The target is the D-alanine--poly(phosphoribitol) ligase subunit 2 from Actinomycetes, a small carrier protein; the chain shown may be one domain of it. Target sequence: MSAAAVHDRVREFVLDSLLLGDADRMPADDDSLLESGVIDSTGILELIEFLEEAFGVHVADDETVPGNLDGINRVVAYVARKQS

The binder is an antibody Fv, made of a VH and a VL domain. Starting sequences: VH: EVQLQQSGPELVQPGASVKISCKTSGYTYTYYTMHWVKQSHGKSLEWIGGIRTDNGSASYKQSFKDKATLTVDKSSSTAYMELNSLTSEDSAVYYCATYIKGYWGQGTLVTVSA VL: DILLTQSPAILSVSPGERVSFSCRASQSLYGLLHWFQQRINGSPRLLIEYASSSASGIPSRFSGSGSGTDFTLTINSVESEDIADYYCQQSFTYPKTFGSGTKLEIK

Co-folded model of the target and the binder:
């Protein structure tokens, strides 16, 4: 799946599920989801479920780190590595 | 198999309220949003709002904020939409949909008679 | 609110013909545009998600293309069961909006 296609799905998830439609709070692609207050510990679990279902990847416990998951671009890059 | 089963058709008087149910079966996701959509006869689809089924947080299109109230009963896997102060303009088919994977209910016809 | 303009309002074709449905957005959606089929008395059915990805169980004669503001749904060989209304829907922002629809008629 192309990076653009992954980006669109991740962006939609952030808007719909984490922000509950509050588009004014939409972070930039490089922004931290944690520092911006968009995601918390429950939101991380929701993100993991989404990634596994949408992209068919397995998110290992040792992969649940900010470098992989704390930002739209980081998530897109992580999915690309898991799908290669 | 995922199914969204809606309550049956409603014939109501102007000024009344109606509460439509949408029961989900076969859906294993913990975190999802149930969306509600209106379709007036011969017209396009209009998004009303959505509700997270895990915590009950809801959002609405501005024009529906005073018309619709969304709730969930997680223990029965049932979402609800209540429409208040009904007028003939509220006569429509109302759908619930997860949107994820494209699961839609069969629709609930609401007819508001004079 | 994002306006989705579908054209034409009605398509009338013979079985086996190729048809294309147009959806144009009032602002860029990236690829966050989806296509639905609705047969008479039926619920909407997801055909194409994210502009070009076929939904589960959708016949291969349906395809989608486009990004940004201009999107196309194509049926490469129309069948009689394809008689329906077709809607585009955007998920780029809230409120989520639908196009006015295109009715497909079979001659």

Residues are numbered sequentially along each chain as shown, not by an antibody scheme. Every structure and every binding effect described here is inferred by computation; none has been observed in an experiment.

The site is mostly helical. One helical stretch presents A5, D8, R9, R11, E12 and F13, running on to L15 through L18; another presents E46, E49, F50 and E53; and L20 and G21 sit in a loop. The surface is rich in acids, with a few arginines and greasy patches among them. In the starting model, VH faces mainly the E46 to E53 helix and the S17 to L20 region, while VL covers D8 to D16. Each variant below is made from the parent, the best design so far, and is compared with it.

## Variant 1: VH position 31

The mutation is Y to S at position 31 of VH, in CDR-H1. In the parent, Y31 packs against the target's E46.

Scoring of this variant against the target places it below the parent, as a prediction. S31 has no reliably modelled contact. A likely reason is size: serine is too small to replace the surface that tyrosine lays against E46. The parent is unchanged.

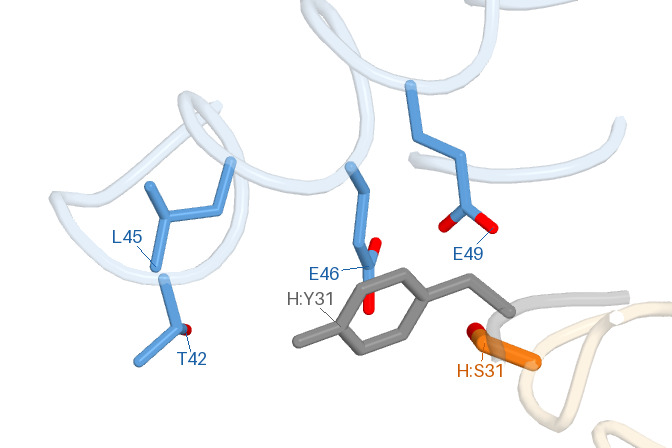
VH Y to S at position 31, old side chain in gray and new one in orange, near target residues T42, L45, E46 and E49 in blue. Dashes in these pictures mark polar contacts in a single prediction; a bond that most other predictions lack is treated as absent in the text.

## Variant 2: VL positions 50 and 94

Two VL mutations come together: Y to W at position 50, in CDR-L2, and Y to F at position 94, in CDR-L3. Y50 packs on the target's R9 and E12 and hydrogen-bonds to E12. Y94 packs on L15, D16 and G21 and hydrogen-bonds to D16.

If this pair is tested, it should come out far behind the parent. Neither new side chain can be placed with confidence. Both mutations remove a hydroxyl that engages an acid, which may explain the loss, but the pair cannot show which one matters more. The parent stays.

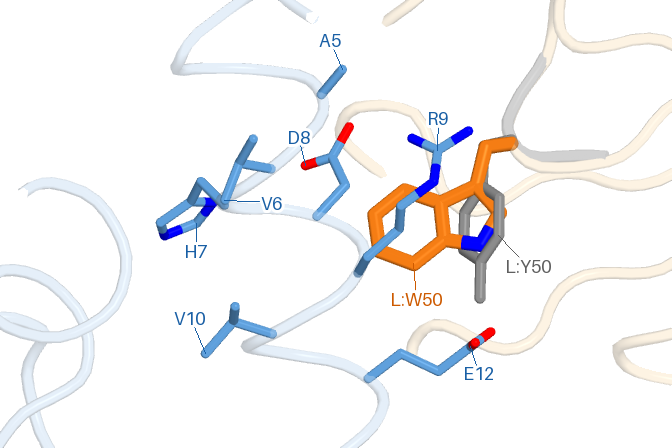
VL Y to W at position 50, laid onto the parent's pose, with target residues A5, V6, H7, D8, R9, V10 and E12.

## Variant 3: VH position 31 again

The mutation is Y to L at position 31 of VH. The parent still has Y31, packed against E46.

Placed in the parent, this mutation is predicted to shift binding to the target favorably, and by a large margin. L31 also packs on E46, so the contacts alone do not explain the size of the gain. One inference is that leucine keeps a sizeable nonpolar surface here without a hydroxyl that needs a partner. This variant becomes the parent.

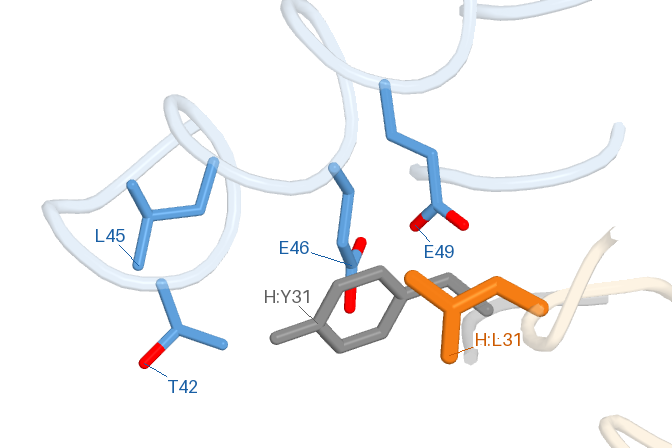
VH Y to L at position 31, with target residues T42, L45, E46 and E49.

## Variant 4: VL position 32

The mutation is L to Y at position 32 of VL, in CDR-L1. L32 packs on the target's D8 and E12.

The predicted binding verdict is much worse. Y32 has no dependable placement, so no new contact can be read from the model. Tyrosine is bulkier than leucine, and the space beside D8 and E12 may not admit it. The parent is kept.

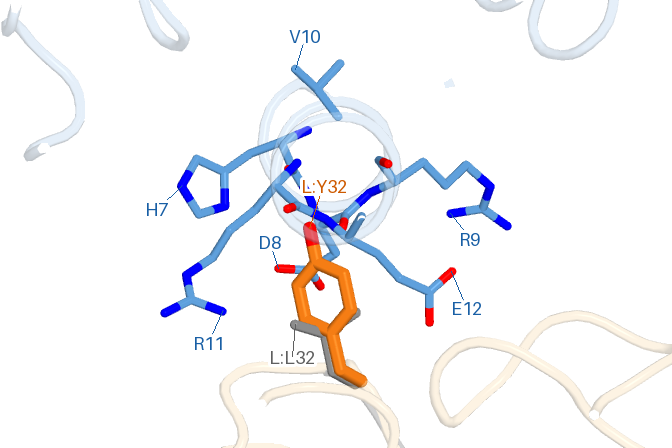
VL L to Y at position 32, laid onto the parent's pose, with target residues H7, D8, R9, V10, R11 and E12.

## Variant 5: VL positions 31 and 94

Here VL takes G to S at position 31, in CDR-L1, and Y to F at position 94, in CDR-L3. G31 makes a hydrogen bond to D8 through its backbone. Y94 packs on L15, D16 and G21 and hydrogen-bonds to D16.

Scoring of the pair places it far below the parent, again as a prediction. S31 keeps the backbone bond and adds a side-chain hydrogen bond to D8. F94 keeps the packing and extends it to L20, but its bond to D16 is gone, and VL S53 loses its hydrogen bond to R9. The lost polar contacts are a plausible cause, though the two mutations are not separated. The parent remains.

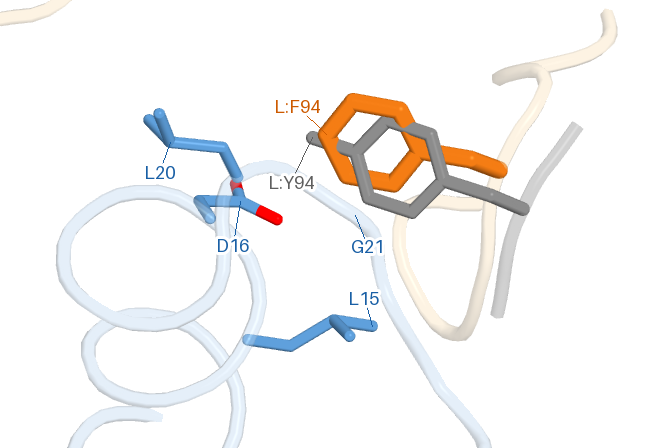
VL Y to F at position 94, with target residues L15, D16, L20 and G21.

## Variant 6: VH position 29 and VL position 94

The mutations are Y to T at position 29 of VH, in CDR-H1, and Y to S at position 94 of VL. VH Y29 packs on the target's E49 and E53; VL Y94 has the packing and the D16 hydrogen bond already described.

If tested, this variant is expected to come out far behind the parent. Neither replacement is modelled with confidence. Both swap a large aromatic ring for a small side chain, so lost contact surface is the likely reason, with the blame shared. The parent holds.

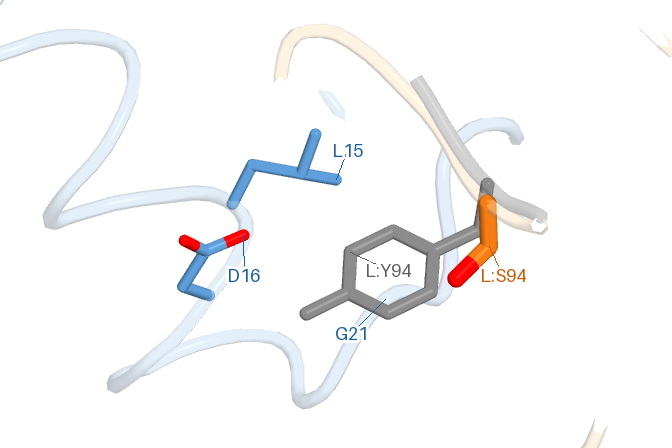
VL Y to S at position 94, laid onto the parent's pose, with target residues L15, D16 and G21.

## Variant 7: VH position 29, VL positions 32 and 92

Three mutations arrive together: Y to W at position 29 of VH, L to N at position 32 of VL, and F to Y at position 92 of VL, in CDR-L3. Y29 packs on E49 and E53, L32 on D8 and E12. F92 packs on R11 and hydrogen-bonds to it through its backbone.

Placed in the parent, the trio is predicted to shift binding favorably, by a clear margin. W29 makes no steady contact, N32 packs on D8 alone, and Y92 repeats the contacts of F92. The whole pose moves: VH L31 gains a backbone hydrogen bond to S17, and VH Y32 packs on F50 and hydrogen-bonds to E53. In exchange, VH R52 loses its salt bridge with E46, VL Y30 its packing on H7, and VL H34 its hydrogen bond to E12. The new VH contacts may account for the gain, but no single mutation can claim it. This variant becomes the parent.

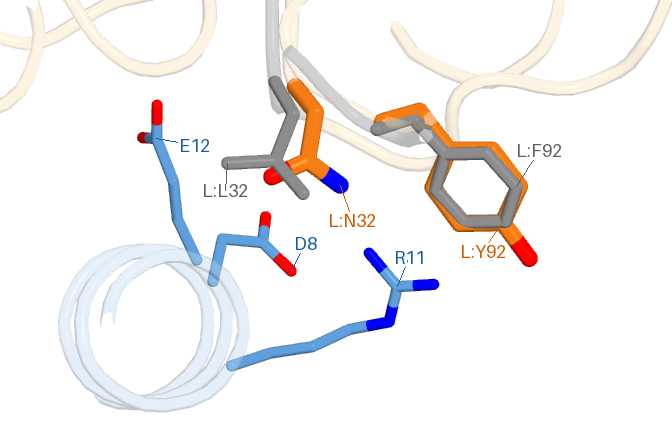
VL F to Y at position 92 and L to N at position 32, with target residues D8, R11 and E12.

## Variant 8: VL position 32 again

The mutation is N to Y at position 32 of VL. N32 packs on D8.

The binding verdict, as computed, is much worse. Y32 hydrogen-bonds to D8 and packs on D8 and R11, and the VH R52 salt bridge with E46 returns. Yet VL G31 loses its backbone bond to D8, and VL S91 its packing on E12. The inference is that tyrosine's bulk disturbs its neighbors more than its own contacts repay. The parent stays.

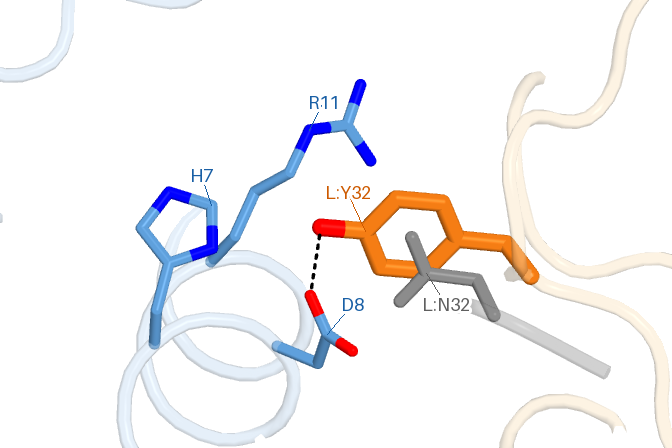
VL N to Y at position 32, with target residues H7, D8 and R11.

## Variant 9: VH position 54

The mutation is D to R at position 54 of VH, in CDR-H2. D54 lies close to the target's E46, two negative charges side by side.

Scoring of this variant places it about level with the parent, as a prediction. R54 packs on E46 and forms a salt bridge with it, and VL S53 regains a hydrogen bond to R9. Against that, VH R52 loses its bond to the backbone of L18, VL G31 its backbone bond to D8, and VL S91 its packing on E12. The better charge match is probably offset by these losses. The parent is not replaced.

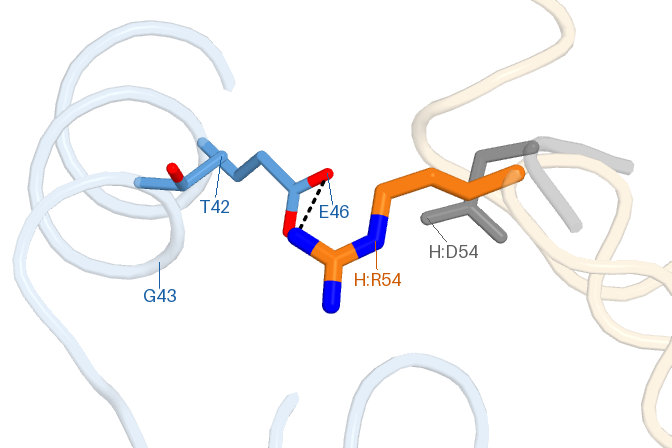
VH D to R at position 54, with target residues T42, G43 and E46.

## Variant 10: VH positions 31 and 59, VL position 93

The mutations are L to V at position 31 and S to D at position 59 of VH, with T to Y at position 93 of VL. L31 packs on E46 and E49 and bonds through its backbone to S17. S59, in CDR-H2, packs on L20. T93, in CDR-L3, only grazes L15 and A23.

If tested, this combination should fall far behind the parent. None of the three new side chains has a trustworthy position. Aspartate would set a charge against greasy L20, a plausible cost, but the mutations cannot be told apart. The parent is retained.

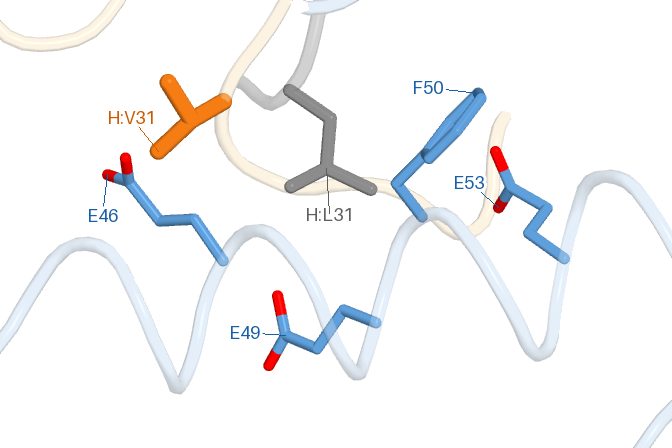
VH L to V at position 31, laid onto the parent's pose, with target residues E46, E49, F50 and E53.

## Variant 11: VH position 31 and VL position 92

The mutations are L to T at position 31 of VH and Y to F at position 92 of VL. L31 has the contacts just described; Y92 packs on R11 and bonds to it through its backbone.

Placed in the parent, the pair is predicted to shift binding unfavorably, and strongly. T31 makes only a slight contact with E46, while F92 keeps every contact of Y92. VH Y32 loses its packing on F50 and E53 and its hydrogen bond to E53. Gains elsewhere, including the R52 salt bridge with E46, do not compensate. Threonine's smaller nonpolar surface is the likelier cause, though not an isolated one. The parent stands.

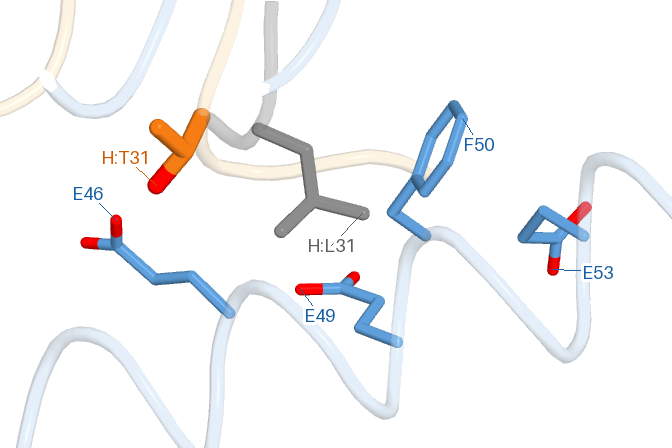
VH L to T at position 31, with target residues E46, E49, F50 and E53.

## Variant 12: VH positions 52 and 99, VL position 94

The mutations are R to F at position 52 and Y to V at position 99 of VH, with Y to I at position 94 of VL. R52, in CDR-H2, hydrogen-bonds to the backbone of S17 and L18 and packs on L20. Y99, in CDR-H3, lightly touches E12. Y94 hydrogen-bonds to D16 and packs on D16, L20 and G21.

The predicted binding verdict is much worse, and no new contact is modelled reliably. All three mutations put a nonpolar side chain where a polar group was available, which may be the cause, jointly or singly. The parent is unchanged.

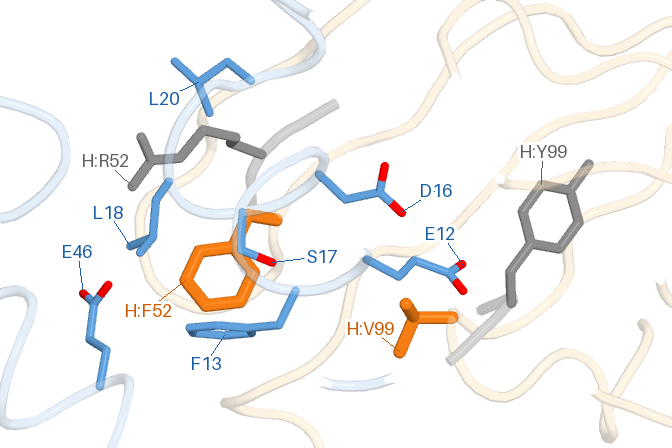
VH R to F at position 52 and Y to V at position 99, with target residues E12, F13, D16, S17, L18, L20 and E46.

## Variant 13: VH position 32, VL positions 92 and 93

The mutations are Y to H at position 32 of VH, in CDR-H1, with Y to H at position 92 and T to V at position 93 of VL. VH Y32 packs on F50 and E53 and hydrogen-bonds to E53. Y92 holds R11, and T93 only grazes the target.

Scoring places this variant far below the parent, as a prediction. H32 has no steady contact. H92 adds a side-chain hydrogen bond to R11, and V93 still barely reaches L15. Salt bridging by VH R52 to E46 returns, but VH T33 and H35 lose their hydrogen bonds at D16, and L31 loses its backbone bond to S17. Histidine is smaller than tyrosine and may not span the gap to F50 and E53, though the other mutations could contribute. The parent is kept.

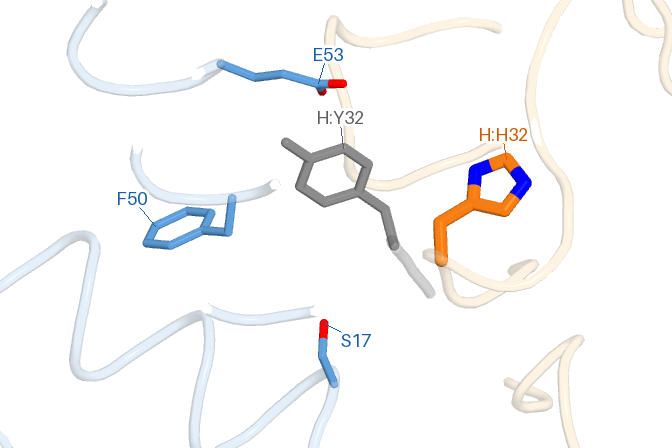
VH Y to H at position 32, with target residues S17, F50 and E53.

## Variant 14: VL positions 32 and 50

The mutations, both in VL, are N to R at position 32 and Y to Q at position 50. N32 packs on D8. Y50 packs on A5, D8, R9 and E12 and hydrogen-bonds to E12.

If tested, the pair is expected to come out far behind the parent. Neither side chain is placed with confidence. Glutamine lacks the aromatic ring that gives Y50 its broad packing, a likely reason, though arginine's share is unknown. The parent remains.

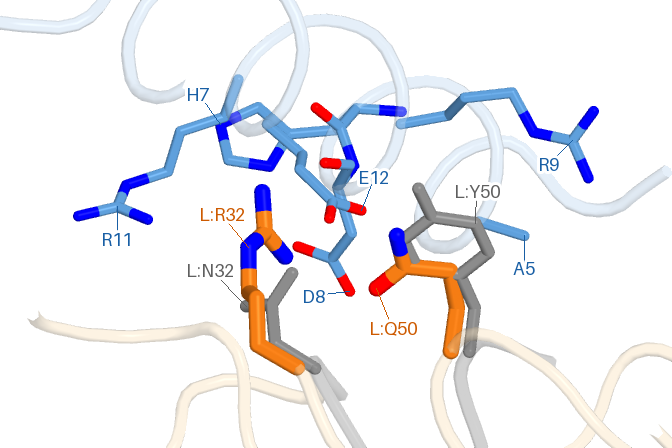
VL Y to Q at position 50 and N to R at position 32, laid onto the parent's pose, with target residues A5, H7, D8, R9, R11 and E12.

## Variant 15: VH positions 53 and 59

The mutations are T to P at position 53 and S to A at position 59, both in CDR-H2 of VH. T53 makes no steady contact; S59 packs on L20.

Placed in the parent, the pair is predicted to shift binding favorably, by a clear margin. P53 still makes no steady contact, and A59 still packs on L20. VH T33 now packs on D16, while L31 loses its backbone bond to S17 and Y32 its packing on E53. Nonpolar alanine may suit L20 better than serine does, but the contacts do not reveal what proline adds. This variant becomes the parent.

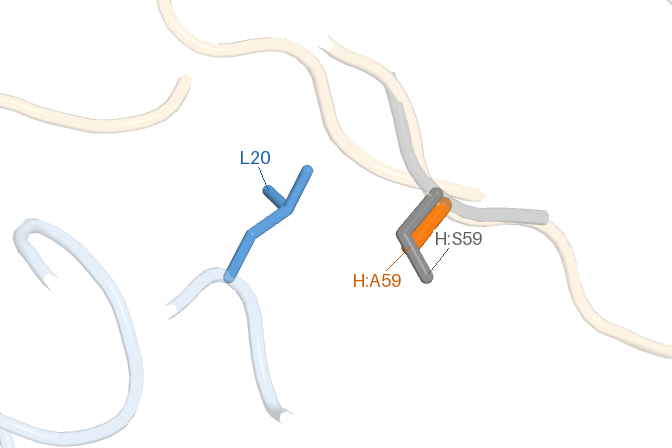
VH S to A at position 59, with target residue L20.

## The final design

The last variant is the best overall, and it is predicted to bind far better than the start. It carries W29, L31, P53 and A59 in VH, and N32 and Y92 in VL. Final sequences: VH: EVQLQQSGPELVQPGASVKISCKTSGYTWTLYTMHWVKQSHGKSLEWIGGIRPDNGSAAYKQSFKDKATLTVDKSSSTAYMELNSLTSEDSAVYYCATYIKGYWGQGTLVTVSA VL: DILLTQSPAILSVSPGERVSFSCRASQSLYGNLHWFQQRINGSPRLLIEYASSSASGIPSRFSGSGSGTDFTLTINSVESEDIADYYCQQSYTYPKTFGSGTKLEIK

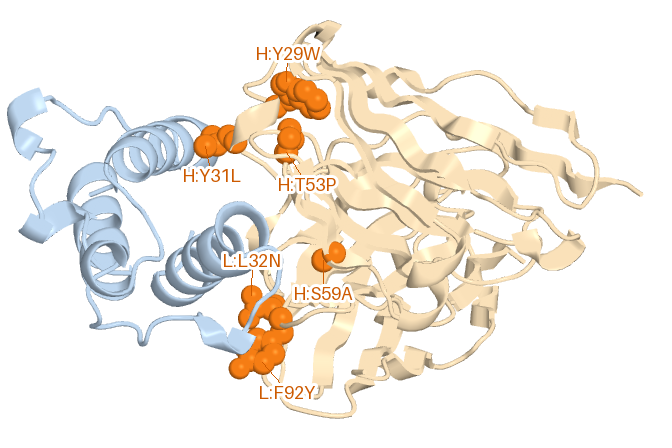
The whole final complex, target in pale blue and binder in pale orange, with the side chains that differ from the start as orange spheres.

## What this target favors in a binder

The predictions favor a binder that meets the site's acids with hydroxyls and positive charges, and its greasy spots with modest nonpolar side chains.

In VH, position 31 is the clearest case. Leucine, packed on E46 and E49, is favored; serine alone is worse than tyrosine, and valine and threonine appear only in combinations that fail in the model. Position 32 seems to want tyrosine, which reaches F13, F50 and E53. R52 bonds to the backbone of S17 and L18, and its one replacement, by phenylalanine, belongs to a losing combination. At position 59, a small nonpolar residue appears to suit L20, and a charge there looks risky. Position 54 tolerates either charge.

In VL, Y94 pairs a ring for packing with a hydroxyl for D16; phenylalanine, serine and isoleucine all appear in losing variants, though never alone. Y50 plays a similar part at E12, with the same caveat. Position 32 favors something compact such as asparagine, since tyrosine fails there twice on its own. Position 92 holds R11 largely through its backbone, so its side chain looks less decisive. K96 forms salt bridges with E12 and D16, as VH K101 does with E12; neither lysine is varied, but their charge suits this acidic surface.

What the predictions advise against is bulk beside D8, shrinking the aromatic residues that span the site, and removing hydroxyls that face acids. A new contact is no guarantee either: tyrosine at VL 32 gains a hydrogen bond and still loses overall.